# Design review: a minibinder against *Escherichia coli* peptidylprolyl isomerase

Target, peptidylprolyl isomerase from *Escherichia coli*: MSQVTLHTNKGDILIQLHDDRCPETVAHFIELVKAGFYTGTIFHRVIPGFIIQGGGYQAGMVKAPEVEPIKNEGKTAASSLRGTVAMARLQEADSATTQFFINLADNSNLDYRDNQSAGYCVFGEVIEGMEVVDAIAAVETGRRGMLIDVPVSDVVIEGVDVA
Starting minibinder: MREFTKEEVKELKELKKKMEELKNEPPKDYKKEYKELKKVRKAFYKLFKDGEEVIIYEPEKGKIYFDDIYFLYLLKQVDDKLEIVEEKLK

Here is the predicted structure of the unmutated complex.
Amino acid sequence: MSQVTLHTNKGDILIQLHDDRCPETVAHFIELVKAGFYTGTIFHRVIPGFIIQGGGYQAGMVKAPEVEPIKNEGKTAASSLRGTVAMARLQEADSATTQFFINLADNSNLDYRDNQSAGYCVFGEVIEGMEVVDAIAAVETGRRGMLIDVPVSDVVIEGVDVA
Amino acid sequence: MREFTKEEVKELKELKKKMEELKNEPPKDYKKEYKELKKVRKAFYKLFKDGEEVIIYEPEKGKIYFDDIYFLYLLKQVDDKLEIVEEKLK
């Protein structure tokens, strides 16, 4: 079972990946990490009491490069409990690319239920640094163009290590 | 991706207000509260067509992008209260 550490300007977040439940999602995420994709990206959406989301924009709200989408492994994923990490996506189930979010609460309404409710693929969980996640969740947010809940000062992923 | 009509924006505001009233007041009739929460939940699904991504125009703020995550965030408010009310009806 692989582990990654997100080194942010707010502190470190250690994530246990779910290689057995979501093998393709985990492999995709690790490939992006090893390519340096997430270094310099930000947590660009913070919804207190719900999620923090990142991996789609670089500092200054510069959109990150395009990547091919992956299938949604939400059917075999763990429940969206507080501290779990999941792939963000569009309405289409198989549309996740790079963005991920960390659940701040038990958000079981995000879970797979059937073919009509594909859910979000939880592919990991925070095992150390949840206090850092909570600090990120508490930052001041504002609006940037059509996007809301954007941190006023960038929360930057300065690097990511794979263990 | 479609833009909400002015009527849809007004309906969203009214649903959010109703949801907040149901959340914040202790109910005297849990059966009635349950029925009202289910109506609000159904109305959210109908308005957002099961999580369709939309643009919402607000006169003071301009166009706001609303995706599946924001839709589910709104539903969570209702679902959390429903869980409490359902436990009381056991």
């Amino acid at each position: 079972m692989s582990q990654v550490t997100l080194h942010t300007n707010k502190g470190d977040i250690l994530i246990q990946l779910h290689d057995d439940r979501c093998p393709e999602t985990v492999a995709h995420f690790i490939e992006l990490v090893k390519a340096g994709f997430y270094t310099g990206t930000i947590f660009h959406r913070v919804i207190p009491g719900f999620i923090i989301q990142g991996g789609g924009y670089q500092a200054g709200m510069v959109k990150a490069p395009e990547v091919e989408p992956i299938k949604n492994e939400g059917k075999t994923a763990a429940s969206s409990l507080r501290g779990t990490v999941a792939m963000a996506r569009l309405q289409e189930a198989d549309s996740a690319t790079t963005q991920f979010f960390i659940n701040l609460a038990d958000n079981s309404n995000l879970d797979y239920r059937d073919n009509q409710s594909a859910g979000y693929c939880v592919f990991g969980e925070v095992i150390e640094g949840m206090e850092v996640v909570d600090a990120i969740a508490a930052v001041e947010t504002g609006r940037r163009g059509m996007l809301i809940d954007v941190p006023v000062s960038d929360v930057v992923i300065e690097g990511v290590d794979v263990a | 991706m479609r833009e909400f009509t002015k009527e849809e924006v007004k309906e969203l505001k009214e649903l959010k207000k109703k949801m907040e009233e149901l959340k914040n007041e202790p109910p005297k009739d849990y059966k009635k509260e349950y029925k009202e929460l289910k109506k609000v939940r159904k109305a959210f699904y109908k308005l957002f067509k099961d999580g369709e991504e939309v643009i919402i125009y607000e006169p003071e703020k301009g166009k706001i992008y609303f995706d599946d995550i924001y839709f589910l965030y709104l539903l969570k408010q209702v679902d959390d209260k429903l869980e409490i009310v359902e436990e009381k009806l056991k």

The structures and binding effects described here are all computed estimates, not measurements, and would need experiments to confirm them.

1. The Lys63Pro mutant was predicted to match the current lead, which at this point was the starting design. Lys63 sat in the binder's second strand, where its backbone hydrogen-bonded to target Arg143 and its side chain lay against target Met146. Pro63 kept both contacts, and binder Ile69 additionally reached target Ile51. Keeping the local contacts probably explains why so little changed. The starting design stayed the lead.

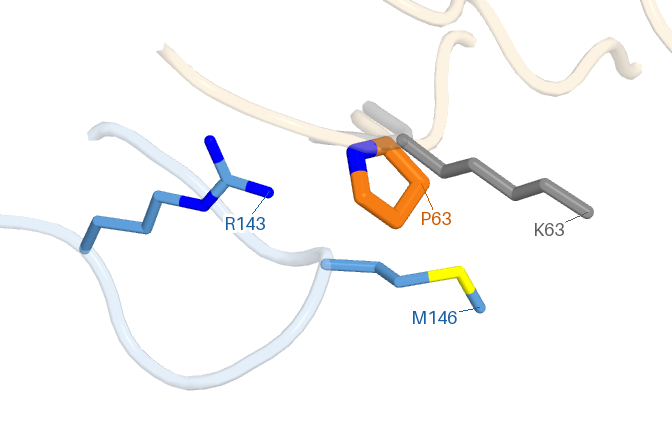
Lys63Pro with target residues Arg143 and Met146; the old side chain is gray, the new one orange and the target's residues blue. In every panel, a dashed line is a polar contact in that particular model; the text follows the consensus of the predictions, so the two can differ.

2. Computationally, the binder carrying Lys88Asn bound comparably to the current lead. Lys88 lay near the end of the binder's third helix and had no lasting contact with the target. Asn88 had none either. The mutation swapped a charged side chain for a smaller neutral one, but at a position the target did not appear to feel. The lead was unchanged.

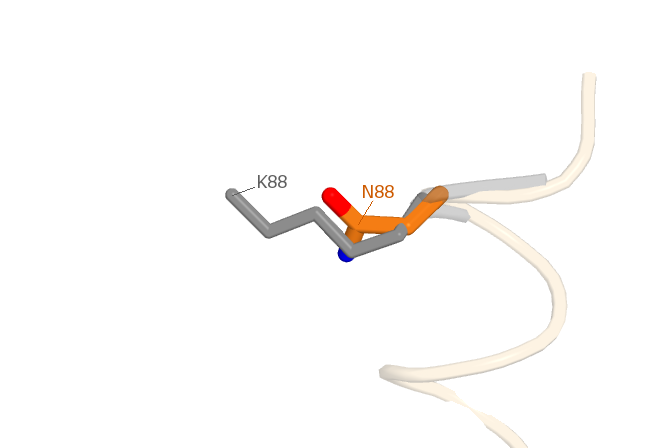
Lys88Asn, with the old binder laid onto the new pose; no target residue is close enough to be drawn.

3. Flag on Lys76His: possible affinity loss, predicted to be large. In the current lead, Lys76 on the third helix packed against target Phe50 and Asn107, and its side chain hydrogen-bonded to Asn107 and to the backbone of target Asp106. His76 kept only the packing on Phe50. Histidine is shorter than lysine, so it probably could not hold the polar contacts. A close approach of like charges, binder Arg41 and target Arg113, also disappeared, which did not rescue the mutant. The lead stayed as it was.

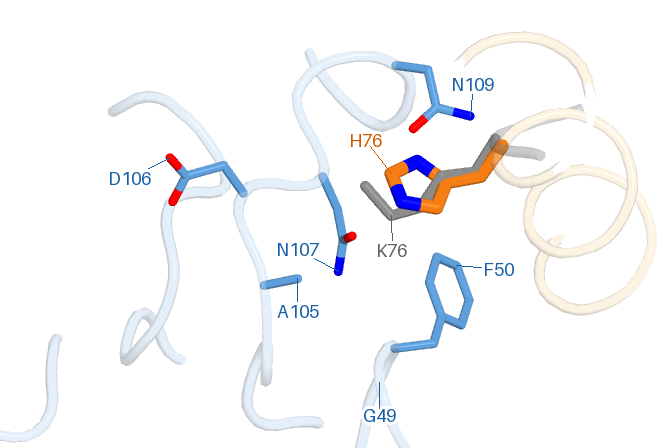
Lys76His beside target residues Phe50, Asp106, Asn107 and Asn109.

4. In silico, Ile69Arg should lower affinity for the target, and by a wide margin. Ile69, on the third helix, packed against target Arg45, Phe50, Phe101 and Tyr120. The model could not place the Arg69 mutant with any confidence, so its individual contacts cannot be read. The likely reason is charge: arginine brought a positive group to a largely aromatic surface that also holds the target's own Arg45. The mutation was not carried forward.

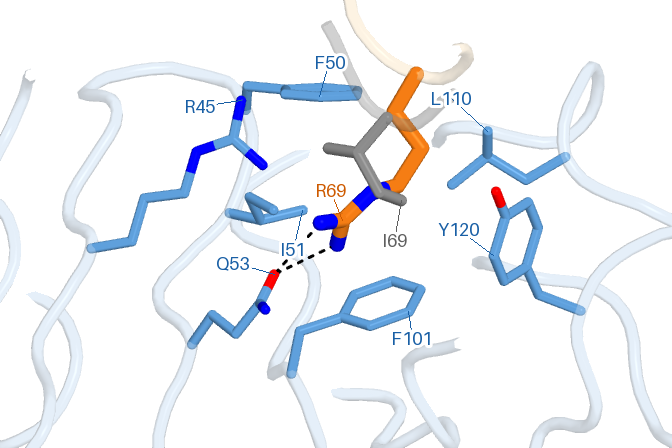
Ile69Arg at the site formed by target residues Arg45, Phe50, Phe101, Leu110 and Tyr120.

5. Lys63Met vs. the current lead: weaker, by prediction. This mutation returned to the second-strand position already tried as proline. As before, the backbone hydrogen bond to target Arg143 survived, and so did the packing on target Met146. On paper a methionine should sit comfortably against another methionine, yet the mutant fell behind. The contacts do not explain the loss, and the lead kept its lysine.

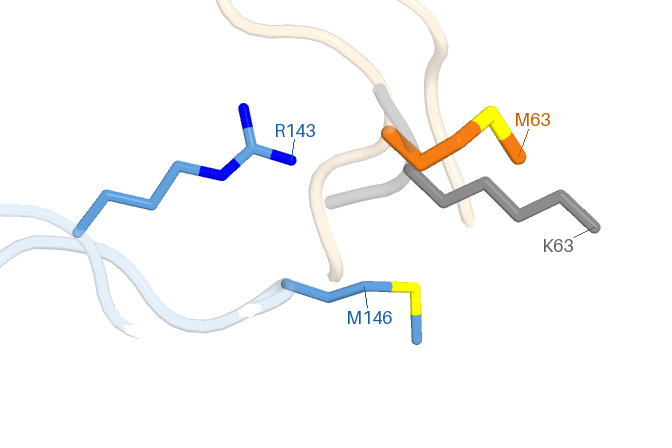
Lys63Met with target residues Arg143 and Met146.

6. The Ile69Leu mutant was predicted to outperform the current lead. Leu69 packed against target Phe101, Leu110 and Tyr120, giving up the contacts of Ile69 with target Arg45 and Phe50. Elsewhere, binder Ile64 gained packing on target Arg143, while binder Tyr70 lost its packing on Arg45 and its hydrogen bonds to Asp149 and to the backbone of Ile148. Leucine is as greasy as isoleucine but shaped differently, and it may have suited the patch around Leu110 better. That is a tentative reading, given what Tyr70 lost. This mutant became the current lead.

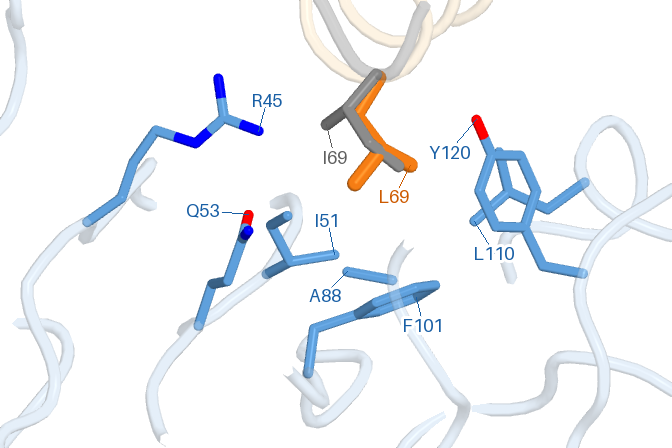
Ile69Leu among target residues Phe101, Leu110 and Tyr120, with Arg45 and Ile51 nearby.

7. Computationally, the binder carrying Lys76Ser bound unfavorably compared with the current lead. Lys76 was still packing on target Phe50 and Asn107 and hydrogen-bonding through its side chain to the backbone of target Asp106. Ser76 lost that hydrogen bond and kept only marginal contact with Phe50 and Asn109. Serine is polar but very short, so it probably could not span the gap that lysine had bridged. The lead carried on with lysine.

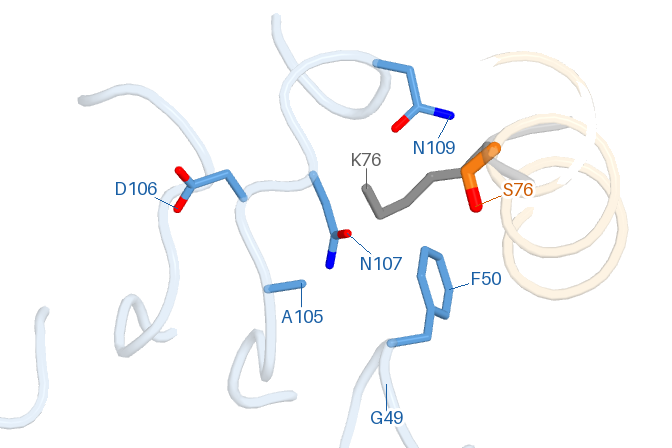
Lys76Ser beside target residues Phe50, Asp106, Asn107 and Asn109.

8. Flag on Leu69Lys: possible affinity loss, predicted to be large. Leu69 had been packing on target Phe101, Leu110 and Tyr120. With Lys69 in its place, the model again gave no trustworthy arrangement, so no contacts can be compared. The inference from arginine at this position applies here too: a positively charged side chain is a poor match for a mainly hydrophobic surface. Leu69 remained in the lead.

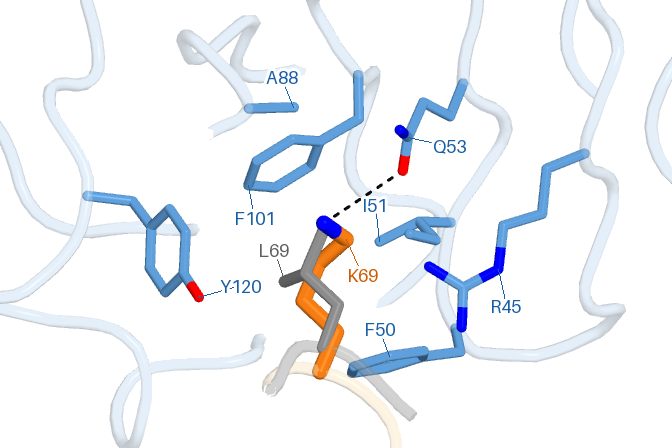
Leu69Lys at the site formed by target residues Phe50, Ile51, Phe101 and Tyr120.

9. In silico, Glu52Leu should lower affinity for the target. Glu52 sat in a binder loop and made only slight contact with target Gln91. Leu52 appeared to do more, packing on Gln91 and hydrogen-bonding to it through its backbone. Binder Asp68 also gained a salt bridge with target Arg89, while binder Asp50 lost its own backbone hydrogen bond to Gln91. The mutant still ranked lower, and these contacts do not explain why. The lead was unchanged.

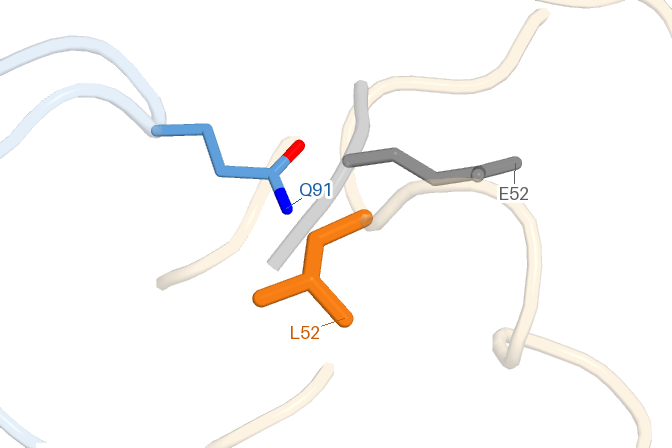
Glu52Leu with target residue Gln91.

10. Tyr65Glu vs. the current lead: much weaker, by prediction. Tyr65, in the second strand, paired backbone to backbone with target Met146 and laid its ring against that residue. Glu65 preserved the pairing and touched both Met146 and Leu147. Binder Tyr70 even regained its contacts with target Arg45, Ile148 and Asp149, though binder Ile64 lost its packing on Arg143. The likely problem was chemical character: a charged carboxylate is a poor partner for two hydrophobic side chains. The lead kept Tyr65.

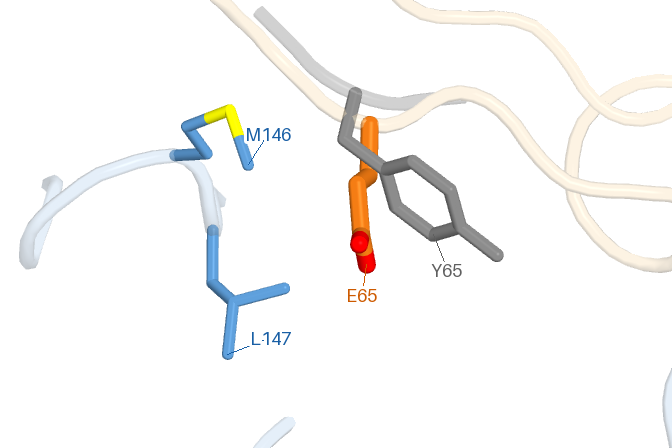
Tyr65Glu against target residues Met146 and Leu147.

11. The Leu72Phe mutant was predicted to outperform the current lead. Leu72, on the third helix, hydrogen-bonded through its backbone to target Asn109 and packed on target Leu110. Phe72 kept both contacts and also packed on Asn109 and Tyr120. Elsewhere, binder Lys49 gained a backbone hydrogen bond to target Gln91, and binder Asp68 gained a salt bridge with Arg89 and packing on Gln91. Ile64 lost its contact with Arg143, and Lys76 its packing on Asn107. The larger aromatic side chain probably covered more of the surface. This mutant became the current lead.

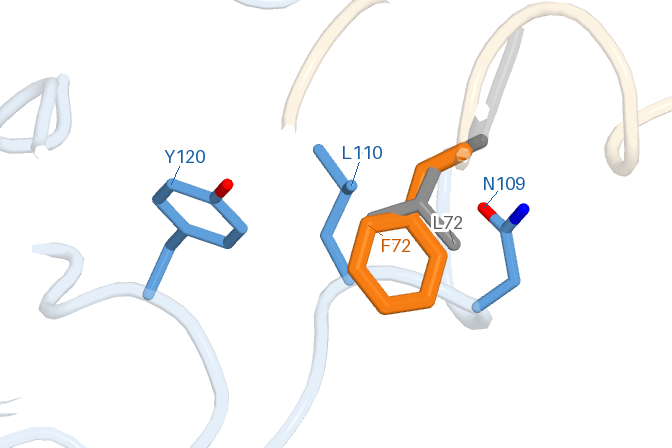
Leu72Phe with target residues Asn109, Leu110 and Tyr120.

12. Computationally, the binder carrying Asp67Asn bound unfavorably compared with the current lead, and the gap was large. Asp67, in the loop just before the third helix, formed a salt bridge with target Arg45. Asn67 still hydrogen-bonded to that arginine but carried no negative charge to pair with it, which probably accounts for at least part of the loss. Two contacts with target Gln91 also vanished: the hydrogen bond from binder Glu53 to its backbone and the packing of binder Asp68. The lead retained Asp67.

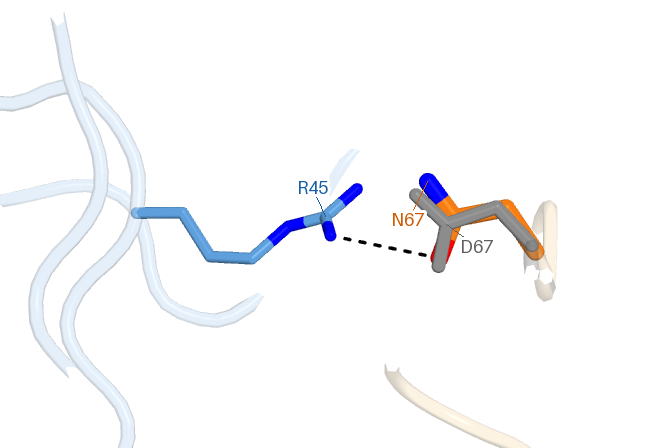
Asp67Asn with target residue Arg45.

13. Flag on Ile64Met: possible no-op for affinity, as predicted. Ile64, in the second strand, packed on target Ile148. Met64 did the same and also touched target Arg143. Around it, binder Phe66 gained packing on Ile148 and binder Leu69 a backbone hydrogen bond to Tyr120, while Tyr70 lost its contacts with Arg45, Asp149 and the backbone of Ile148. One hydrophobic side chain replaced another, which probably helped keep the balance even. The lead stayed with isoleucine.

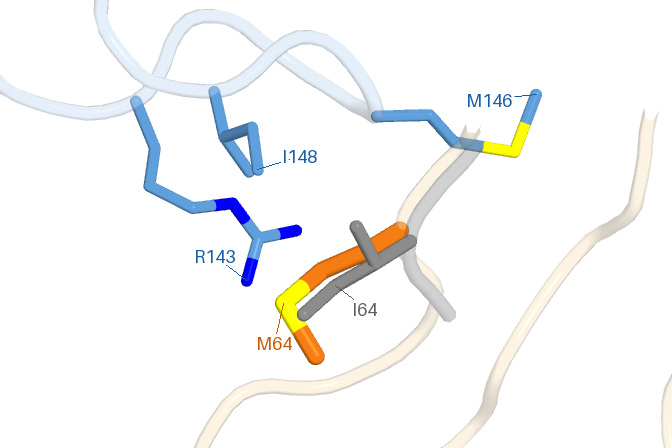
Ile64Met with target residues Arg143, Met146 and Ile148.

14. In silico, Glu53Gln/Lys76Trp should lower affinity for the target, and by a wide margin. Loop residue Glu53 packed on target Leu90 and hydrogen-bonded through its side chain to the backbone of Gln91; Gln53 kept only the packing. Trp76 held a hydrogen bond to target Asn107 but lost lysine's packing on Phe50 and its bond to the backbone of Asp106. Binder Lys49, Asp50 and Asp68 also let go of Gln91. The lost polar contacts probably mattered, but the two mutations were made together and the blame cannot be divided. Neither entered the lead.

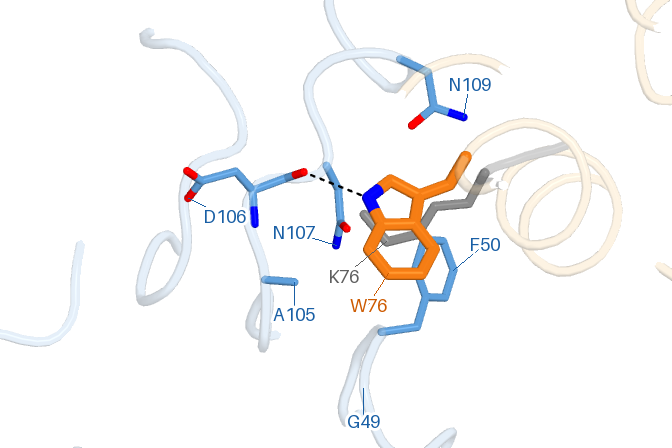
Lys76Trp, from the double mutant, beside target residues Phe50, Asp106, Asn107 and Asn109.

15. Val9Ser/Asp68Pro vs. the current lead: stronger, by prediction. Position 9, on the first helix, had no steady target contact before or after. Asp68, at the start of the third helix, had a salt bridge with target Arg89, a hydrogen bond to Tyr120 and packing on Gln91; Pro68 replaced all of these with packing on Leu90. Tyr65 gained contact with Leu147 and Leu69 with Ile51, while Glu53 lost its hydrogen bond to the backbone of Gln91 and Phe72 its packing on Asn109. The contact changes do not clearly explain the gain. Proline is well tolerated in a helix's first turn, which may have helped, but neither mutation was tested alone. The double mutant became the current lead.

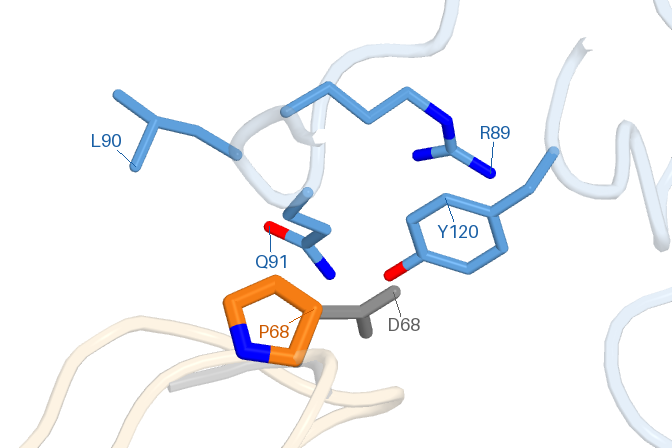
Asp68Pro, from the double mutant, with target residues Arg89, Leu90, Gln91 and Tyr120.

16. The Met19Leu mutant was predicted to match the current lead. Met19 lay on the first helix, away from the target, and Leu19 made no steady contact either. Binder Asp79, on the third helix, lost its hydrogen bond to target Asn109 and its packing there, with no visible cost. Exchanging two hydrophobic residues of similar size probably disturbed little. The lead was unchanged.

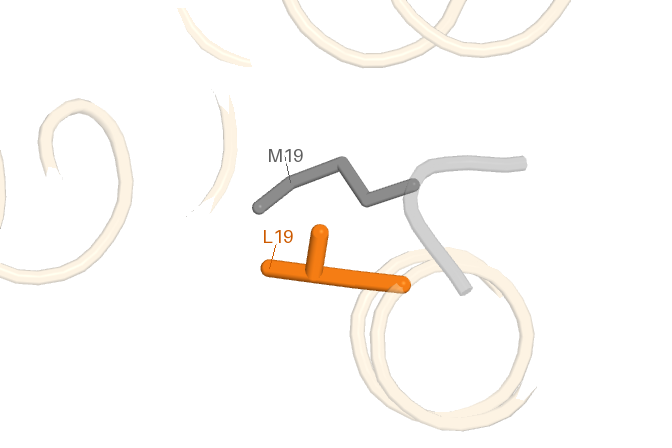
Met19Leu on the binder's first helix; no target residue is close enough to be drawn.

The best design overall was therefore the lead from the fifteenth mutant, carrying Val9Ser, Asp68Pro, Ile69Leu and Leu72Phe. It was predicted to bind far better than the starting design.

Final minibinder: MREFTKEESKELKELKKKMEELKNEPPKDYKKEYKELKKVRKAFYKLFKDGEEVIIYEPEKGKIYFDPLYFFYLLKQVDDKLEIVEEKLK

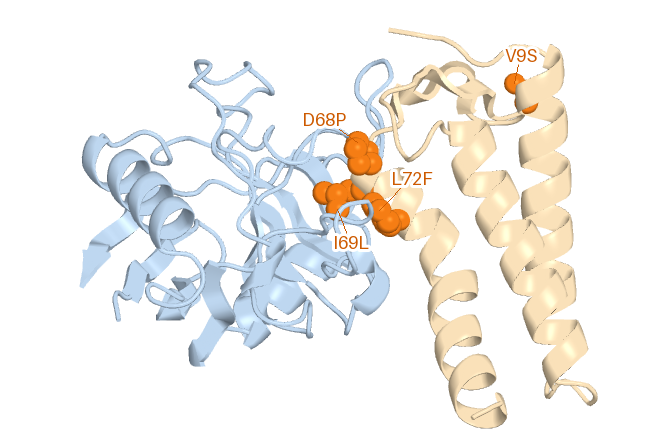
The whole final complex, with the target pale blue, the binder pale orange and the side chains that differ from the start shown as orange spheres.

What the predictions favored was a third helix with a hydrophobic face and polar contacts at its edges. At position 69, facing target Phe101, Leu110 and Tyr120, leucine beat isoleucine, and both positively charged replacements were heavily penalized. At position 72, phenylalanine was preferred to leucine beside Leu110 and Tyr120. Position 76 favored lysine, long enough to pack on Phe50 and reach the backbone of Asp106; histidine and serine both lost ground, while tryptophan was tried only alongside Glu53Gln.

Position 67 called for a negative charge opposite target Arg45, since a neutral look-alike fell far behind. In the second strand, position 65 favored tyrosine over glutamate against Met146 and Leu147, and position 64 accepted either isoleucine or methionine against Ile148.

Some lessons remain open. Proline at position 68 looked promising, but only together with Ser9. Position 63 tolerated proline but not methionine, and position 52 did worse with leucine, in both cases for reasons the contacts do not show. Changes at positions 19 and 88, away from the target, brought no predicted benefit. The predictions advise against placing charge on the hydrophobic patches, shortening Lys76 or neutralizing Asp67.